# Mutating a nanobody against an Aliivibrio putative DNA-damage-inducible protein

The target is a putative DNA-damage-inducible protein from Aliivibrio: MIYFPYILYKNVLVIYTVNCEVIMRIEMILNSALLPKNGTALIQQEMECRVWQRYPDARIRLRKGTSNHLEIYAPKNDKEAANKLIEEMFNDAEEWLYV

The starting nanobody, numbered sequentially along its chain, is: DVQLVESGGGLVQAGGSLRVSCAASGRTSSLNQVGWFRQAPGKEREFVAAITLVVGFTYYADSVKGRFTISRDSAKNTVYLQMNSLKPEDTAVYYCAAAKRITLEYPHLEEKYDYWGQGTQVTVSS

A model of the two together, with the target as the first chain:
């Protein structure tokens, strides 16, 4: 039997030494003038669905404003992954935004 | 399958304003992002601005922030670049480019864009 003292200590120590959570934060400002009816709610729902599957503790804040802005606060690799999830979400918009 | 046509270029004095347009035709429903690039004589083509077409996230090169505004008219399949406070160094051929897929992290990379227009000349005189 192969034990992983580094898993107990790397997976558990990495899990437990990474107990200093870096909580992903996604902030989005939307000008809803060109969005379909309920567009902002649909965007928030879809983003939560996709992001929370991989990042269940992510804080997602969406507000209406006069501009369209997206900011992701996370370590670099997680920021890249979140950007890709949001890219995929909007590239699929015909499936969920215009229903 | 997609054609992009720029228009609105011309000669303008420094400090002036000009709006260039990018009209898309053909299978435009496949497009999700539009960018503007420019090339001055003897220089490499450089990123100017980009907009995503579903939501309208905008991105600008540092050299044009605060002076240029990218916008869209979805009813006309047209993207605009409003250029204010023009400087002689803004003199270039301005190219419209469109992408089938958005890229939020790398809107400035030319290889992310699938279709290109022929360009429109903008000349800013002193």
């Amino acid at each position: 039997m192969i034990y992983f003292p580094y898993i107990l200590y790397k997976n558990v120590l990495v899990i437990y030494t990474v107990n200093c959570e870096v909580i992903m934060r996604i902030e989005m400002i939307l000008n809803s003038a060109l969005l379909p009816k309920n567009g902002t709610a649909l965007i928030q729902q879809e983003m939560e669905c996709r992001v929370w599957q991989r990042y269940p503790d992510a804080r997602i804040r969406l507000r209406k404003g006069t501009s369209n802005h997206l900011e992701i606060y996370a370590p670099k690799n997680d920021k890249e992954a979140a950007n890709k999830l949001i890219e995929e979400m909007f590239n699929d918009a015909e499936e969920w935004l215009y229903v | 399958d997609v054609q992009l046509v720029e228009s609105g270029g011309g000669l303008v004095q420094a400090g002036g304003s000009l709006r260039v347009s990018c009209a898309a035709s053909g299978r435009t429903s496949s497009l999700n992002q539009v960018g503007w690039f420019r090339q001055a004589p003897g220089k490499e083509r450089e990123f100017v601005a980009a907009i995503t077409l579903v939501v309208g996230f905008t991105y600008y090169a540092d050299s044009v922030k605060g002076r240029f505004t990218i916008s869209r008219d979805s009813a006309k399949n047209t993207v605009y670049l409003q250029m204010n406070s023009l400087k002689p160094e803004d003199t270039a051929v301005y190219y419209c480019a469109a992408a089938k897929r958005i890229t939020l992290e790398y809107p400035h990379l030319e290889e992310k864009y699938d279709y290109w227009g022929q360009g429109t000349q903008v000349t800013v005189s002193s």

All structures and binding effects described here come from computer predictions, not from laboratory measurements.

## Step 1: Gly56→Asn + Phe57→Asp + Leu104→Met + Tyr106→His

Predicted binding is much weaker than for the starting design, which serves as the reference until a variant improves on it. In the reference, Phe57 in CDR2 lies against target Met28, Leu30, Asn68, His69, Leu70 and Phe90, while Leu104 in CDR3 meets target Ile86 and Glu87. Aspartate probably suits the largely hydrophobic CDR2 site poorly, but the variant cannot be placed reliably, and any of the four mutations could contribute.

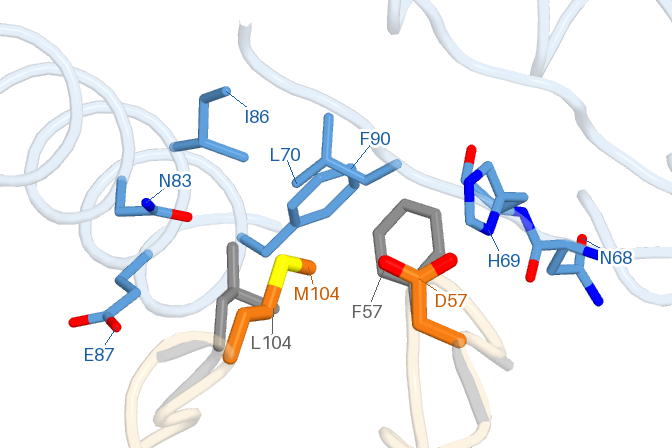
Phe57→Asp and Leu104→Met overlaid on the reference pose, with old side chains gray, new ones orange and target residues, including Leu70 and Ile86, blue. In every panel, a dashed line is a polar contact in that particular model; a bond that most other predictions lack is treated as absent in the text.

## Step 2: Val55→Arg

This mutation is expected to hurt binding severely. Val55 in CDR2 touches target Leu30, Asn68 and Phe90, and its backbone hydrogen-bonds to that asparagine. With arginine, no convincing complex emerges, suggesting that a long, charged side chain fits badly among these mostly nonpolar neighbors.

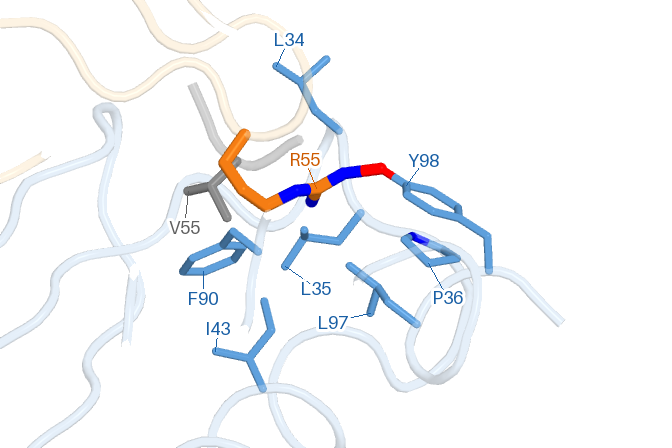
Val55→Arg near target Leu34, Leu35 and Phe90.

## Step 3: Asn32→Tyr + Val55→Tyr + Phe57→Tyr + Leu104→Asn

Together these are predicted to weaken binding greatly. The binding geometry becomes uncertain. Tyrosine may crowd the space that binder Val55 fills, and asparagine at 104 gives up a hydrophobic side chain beside target Ile86, but the effects cannot be separated.

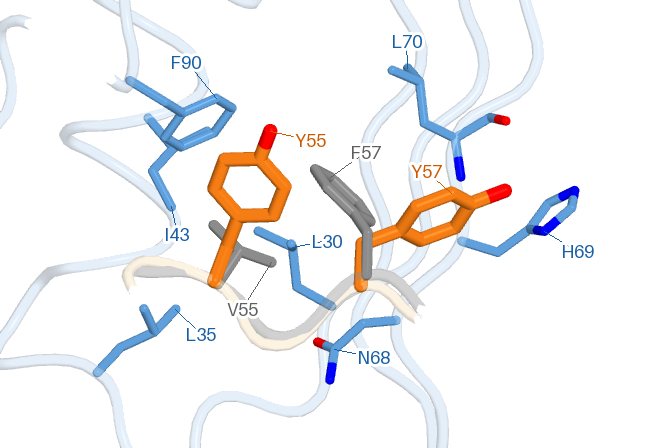
Val55→Tyr and Phe57→Tyr overlaid on the reference pose, with target Leu30, Asn68 and Phe90.

## Step 4: Val54→Ile + Ile102→Leu + Leu104→Phe

Predicted binding is stronger, and this variant becomes the reference. Phe104 keeps leucine's contacts, including the backbone hydrogen bond to target Glu87, and also reaches target Leu70 and Phe90. Leu102, like isoleucine, rests on target Glu87 and Phe90 and bonds through its backbone to target Asn91. Ile54 stays on target Phe90 but leaves Ala93. The ring's wider hydrophobic reach is a plausible explanation, though no mutation is tested alone.

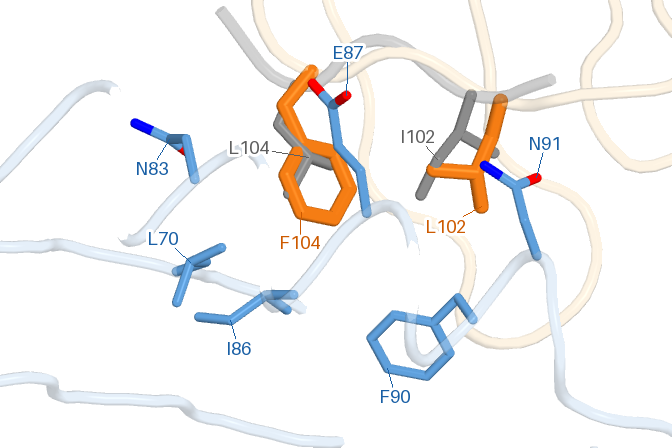
Leu104→Phe and Ile102→Leu beside target Leu70, Glu87, Phe90 and Asn91.

## Step 5: Val55→Tyr + Phe57→Asn + Leu102→Gly

The combination is expected to hurt binding badly. All three original side chains touch target Phe90, and the variant has no dependable placement. Asparagine and glycine remove much of the nonpolar surface around that ring, which tyrosine at 55 apparently cannot replace.

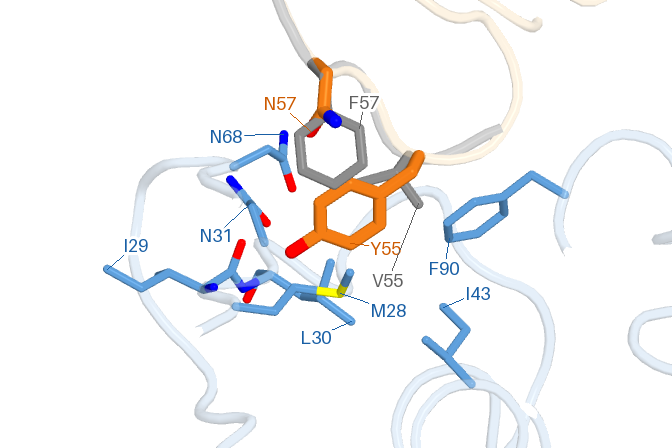
Val55→Tyr and Phe57→Asn overlaid on the reference pose, with target Met28, Asn68 and Phe90.

## Step 6: Phe57→Tyr

Adding this hydroxyl is predicted to strengthen binding, so Tyr57 joins the reference. The ring stays against target Met28, Asn68 and His69, trading contacts with Leu70 and Phe90 for hydrogen bonds to the backbone of target Ile29 and His69. Satisfying these polar groups on the target's strands probably outweighs the lost packing.

Nearby, the backbone bond to target Asn68 passes from binder Val55 to Thr58, and binder Phe104 exchanges target Ile86 for Met28. Tyr57 also appears in step 3, showing how a group of mutations can hide a useful one.

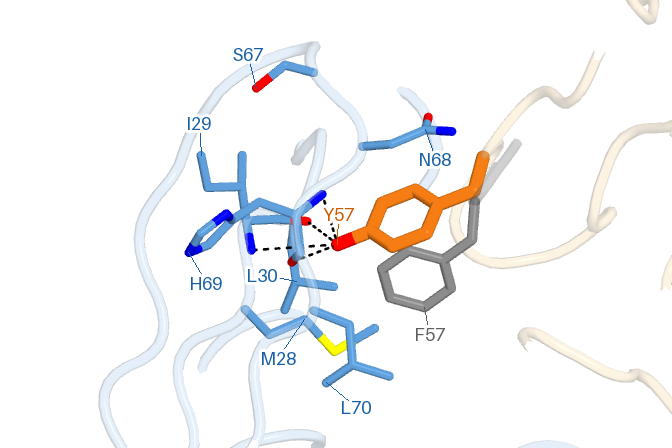
Phe57→Tyr among target Met28, Ile29, Asn68 and His69.

## Step 7: Asn32→Lys + Tyr57→Phe + Arg101→Lys + Phe104→Leu

Here predicted binding is weaker. Lys32 in CDR1 gains a salt bridge to target Glu94, but Lys101 lacks arginine's bridge to target Glu88. Phe57 gives up the hydroxyl's hydrogen bonds, and Leu104 falls short of target Met28, Leu70 and Phe90. The losses seem to outweigh the new charge pair.

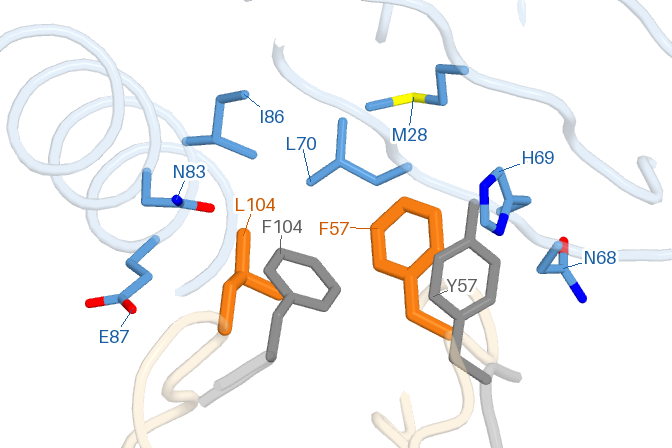
Tyr57→Phe and Phe104→Leu with target Met28, His69, Leu70 and Glu87.

## Step 8: Ile54→Val + Val55→Leu + Phe104→Met

These swaps are predicted to weaken binding sharply. Of the phenylalanine's partners, Met104 keeps only target Leu70, and the backbone bond to target Glu87 disappears. Binder Leu55 loses target Leu30, and binder Tyr57 loses target Met28. Since all three replacements are hydrophobic, shape appears to matter too.

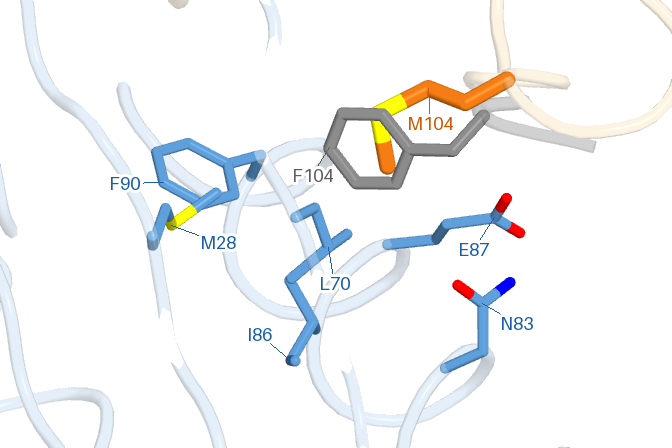
Phe104→Met with target Met28, Leu70, Glu87 and Phe90.

## Step 9: Asn32→Asp

Predicted binding is far weaker with aspartate. Either residue only grazes target Phe90 and Asn91, and the one lost contact, between binder Phe104 and target Met28, hardly explains so large a change. A negative charge may be unwelcome near the target helix bearing Glu87, Glu88 and Glu94.

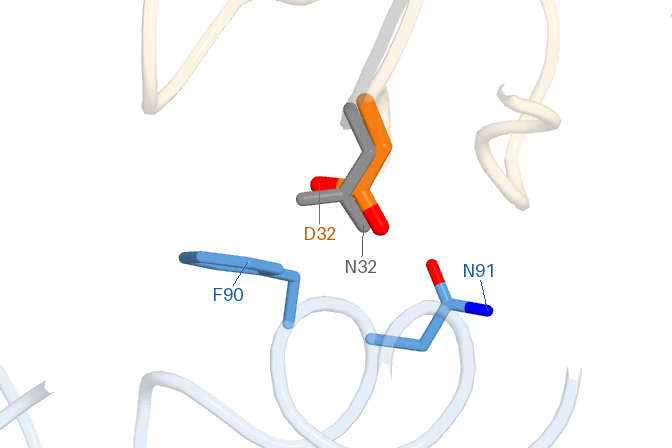
Asn32→Asp near target Phe90 and Asn91.

## Step 10: Ser29→Tyr + Ile54→Asn + Tyr59→His

This set is expected to hurt binding greatly, and it yields no trustworthy complex. Binder Ser29 and Tyr59 are peripheral in the reference, whereas Ile54 leans on target Phe90. Placing a polar amide against that ring is one likely cost.

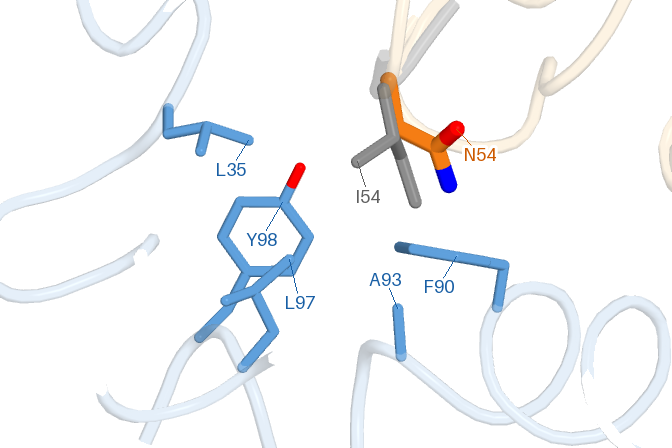
Ile54→Asn near target Phe90, Ala93 and Leu97.

## Step 11: Ile54→Ser + Val55→Ala + Leu102→Trp

Much weaker binding is predicted. Serine and alanine shrink the binder's hydrophobic cover over target Phe90, while tryptophan may be too bulky against the helix. Both ideas rest on the reference structure, because the variant's position is unresolved.

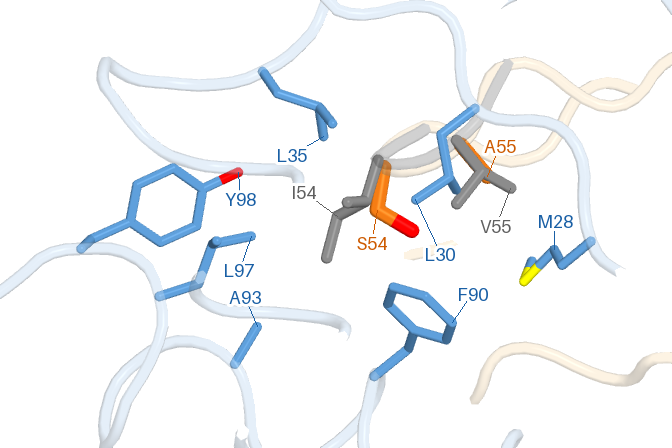
Ile54→Ser and Val55→Ala overlaid on the reference pose, with target Met28, Leu30 and Phe90.

## Step 12: Gly56→Ser + Arg101→Gln + Leu102→Pro + Glu105→Thr

These mutations are predicted to weaken binding severely, leaving no reliable arrangement. Glutamine cannot reproduce the salt bridge from Arg101 to target Glu88. Proline lacks an amide hydrogen and restricts the loop, so it could disrupt the backbone bond from position 102 to target Asn91.

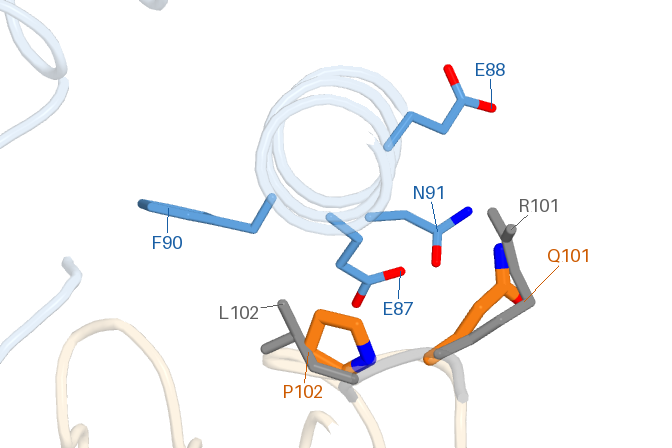
Leu102→Pro and Arg101→Gln beside target Glu87, Glu88, Phe90 and Asn91.

## Step 13: Asn32→Lys + Thr52→Leu + Glu105→Leu + Glu110→Pro

This set is expected to help binding, and all four mutations enter the reference. Lys32 lies against target Asn91 and forms a salt bridge with Glu94. Leu105 keeps glutamate's contact with target Asn83, while binder positions 52 and 110 make no lasting target contact before or after. In addition, binder Thr103 gains a hydrogen bond to target Glu87, and Phe104 regains target Ile86.

Adding a positive charge and removing two negative ones plausibly suits the acidic helix, in line with step 9, but the credit belongs to the group.

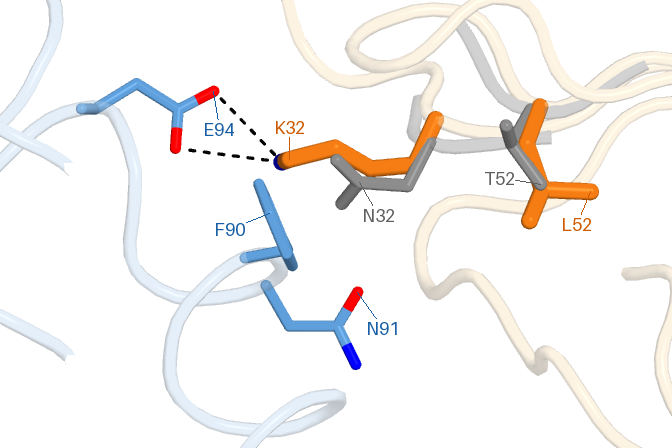
Asn32→Lys and Thr52→Leu, with target Phe90, Asn91 and Glu94.

## Step 14: Tyr57→Phe

Without the hydroxyl, predicted binding is far weaker. Phenylalanine picks up target Leu30 and Leu70 but cannot hydrogen-bond to the backbone of Ile29 and His69. Binder Thr103 and Phe104 also lose target Glu87 and Met28, respectively. This single reversal supports the reading of step 6: the polar bonds seem worth more than extra packing.

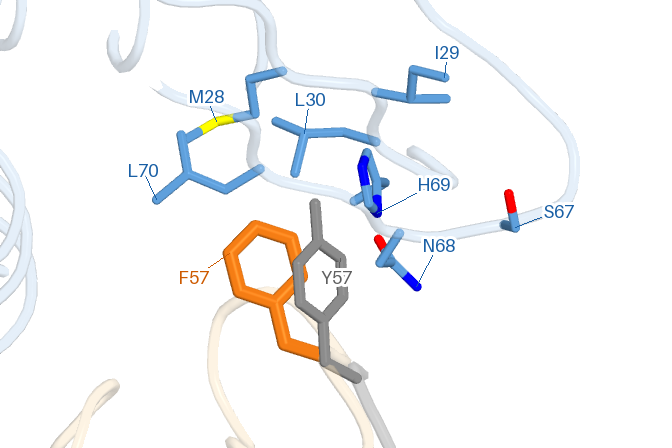
Tyr57→Phe among target Ile29, Leu30, His69 and Leu70.

## Step 15: Arg101→Gln + Leu102→Arg + Thr103→Arg

Rewriting this CDR3 stretch is expected to hurt binding badly. No credible pose remains. The mutations replace the leucine on target Phe90 and the threonine bonded to target Glu87, and extra positive charge apparently cannot substitute for that local fit.

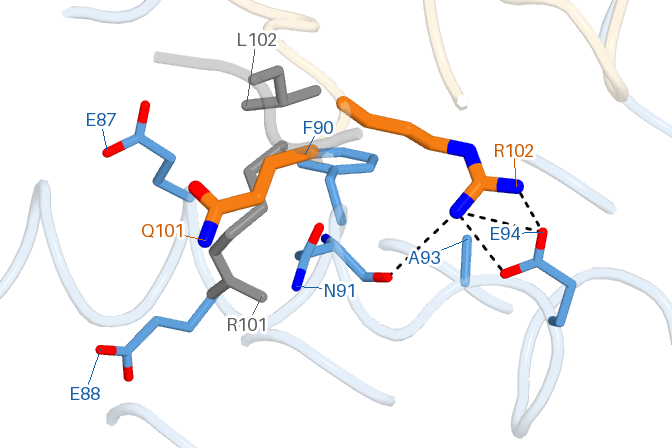
Leu102→Arg and Arg101→Gln with target Glu87, Phe90 and Asn91.

## Step 16: Leu105→Trp

Tryptophan is predicted to weaken binding greatly. It touches target Asn83 just as leucine does, while binder Phe104 loses target Met28, and binder Val55 and Arg72 gain target Leu30 and Leu34, respectively. The bulky ring may shift the nanobody, but the contacts offer no clear explanation.

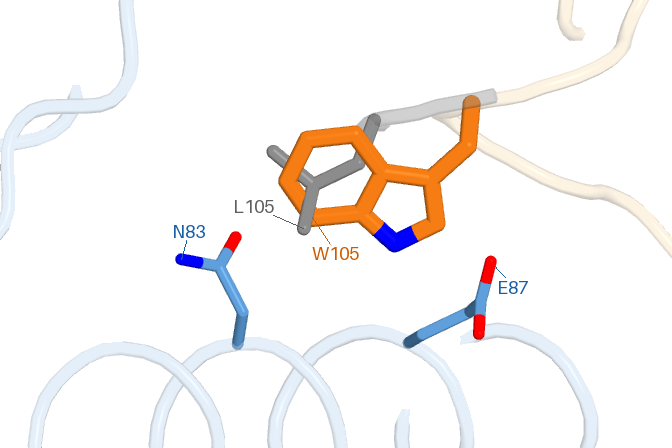
Leu105→Trp beside target Asn83 and Glu87.

## Step 17: Tyr57→Phe + Arg101→Lys + Thr103→Asp + Phe104→Leu

Predicted binding is much weaker. Asp103 replaces a hydrogen bond to target Glu87 with a nearby like charge, and Leu104 misses target Met28, Leu70 and Phe90. Lys101 still touches target Asn91. The set also removes the Tyr57 hydroxyl, a change that is very costly on its own in step 14.

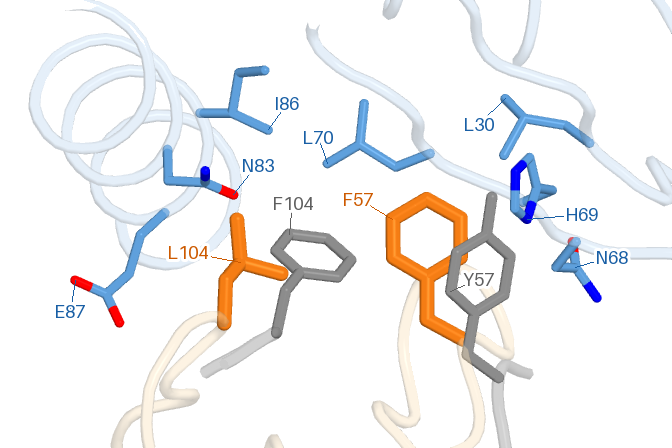
Tyr57→Phe and Phe104→Leu with target His69, Leu70, Ile86 and Glu87.

## Step 18: Ser29→Leu + Ile54→Leu + Tyr57→Arg + Leu102→Val

These mutations are expected to hurt binding severely, and the nanobody's placement becomes doubtful. Arginine probably cannot match the way Tyr57 combines a flat ring with hydrogen bonds to the target backbone. Altered branching at binder positions 54 and 102 may also disturb the fit around target Phe90.

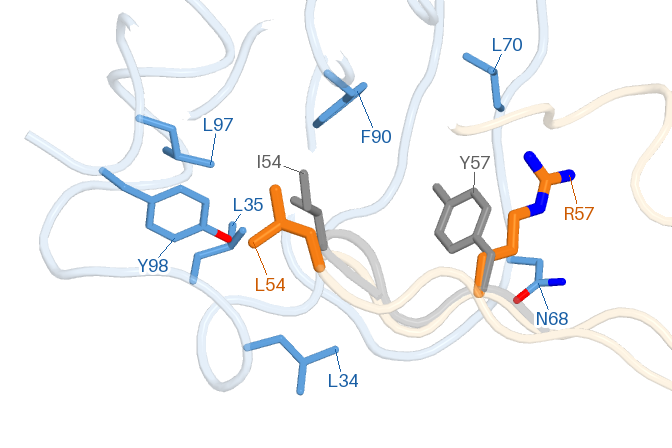
Tyr57→Arg and Ile54→Leu overlaid on the reference pose, with target Asn68, Leu70 and Phe90.

## Step 19: Lys100→His

Predicted binding is essentially unchanged, and the reference keeps Lys100. Both side chains merely brush target Asn91, so this CDR3 position seems to contribute little directly.

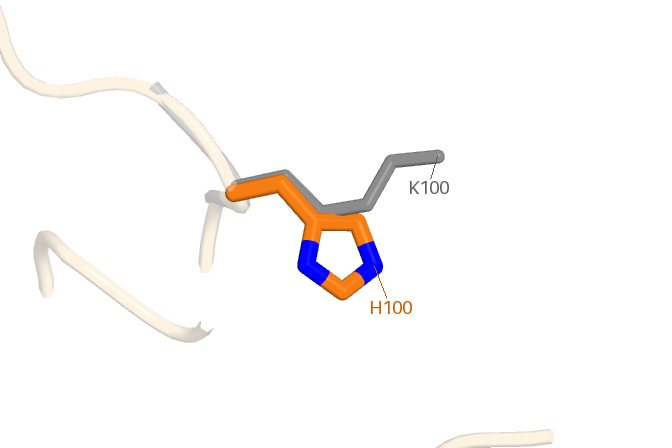
Lys100→His, with no target residue close enough to be drawn.

## What this target wants from a binder

The best design overall comes from step 13: DVQLVESGGGLVQAGGSLRVSCAASGRTSSLKQVGWFRQAPGKEREFVAAILLIVGYTYYADSVKGRFTISRDSAKNTVYLQMNSLKPEDTAVYYCAAAKRLTFLYPHLPEKYDYWGQGTQVTVSS

It carries Asn32→Lys + Thr52→Leu + Val54→Ile + Phe57→Tyr + Ile102→Leu + Leu104→Phe + Glu105→Leu + Glu110→Pro. Its predicted binding is far stronger than the starting design's, and its interface is modelled with confidence.

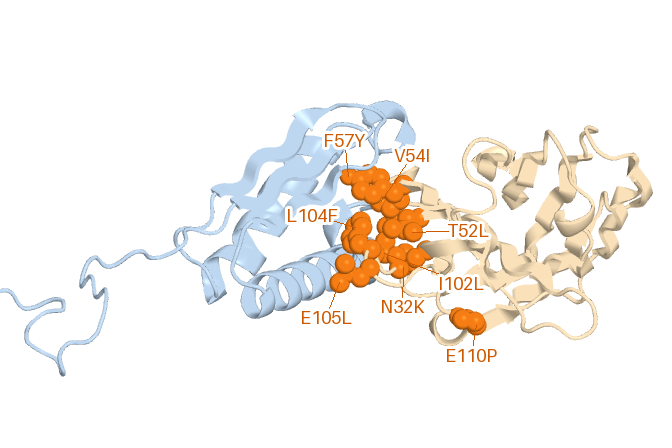
The whole final complex, with the target pale blue, the binder pale orange and side chains that differ from the start as orange spheres.

The predictions favor a close hydrophobic fit around target Phe90, supplied by aliphatic Ile54, Val55 and Leu102 on the binder and by aromatic Phe104, which spans the target's helix and strands. The clearest single preference is tyrosine at binder position 57, hydrogen-bonded to the backbone of target Ile29 and His69. Backbone bonds from binder positions 58, 102 and 104 to target Asn68, Asn91 and Glu87 complete this core.

Along the acidic helix, the favored design pairs Lys32 with target Glu94, Arg101 with target Asn91, Thr103 with target Glu87 and Leu105 with target Asn83, though their individual contributions are less certain.

Single mutations argue against aspartate at binder position 32, arginine at 55, phenylalanine at 57 and tryptophan at 105. More tentatively, the combined mutations suggest avoiding an acid at 103, nonaromatic replacements at 104, and polar, tiny or oversized side chains at 54, 55 and 102.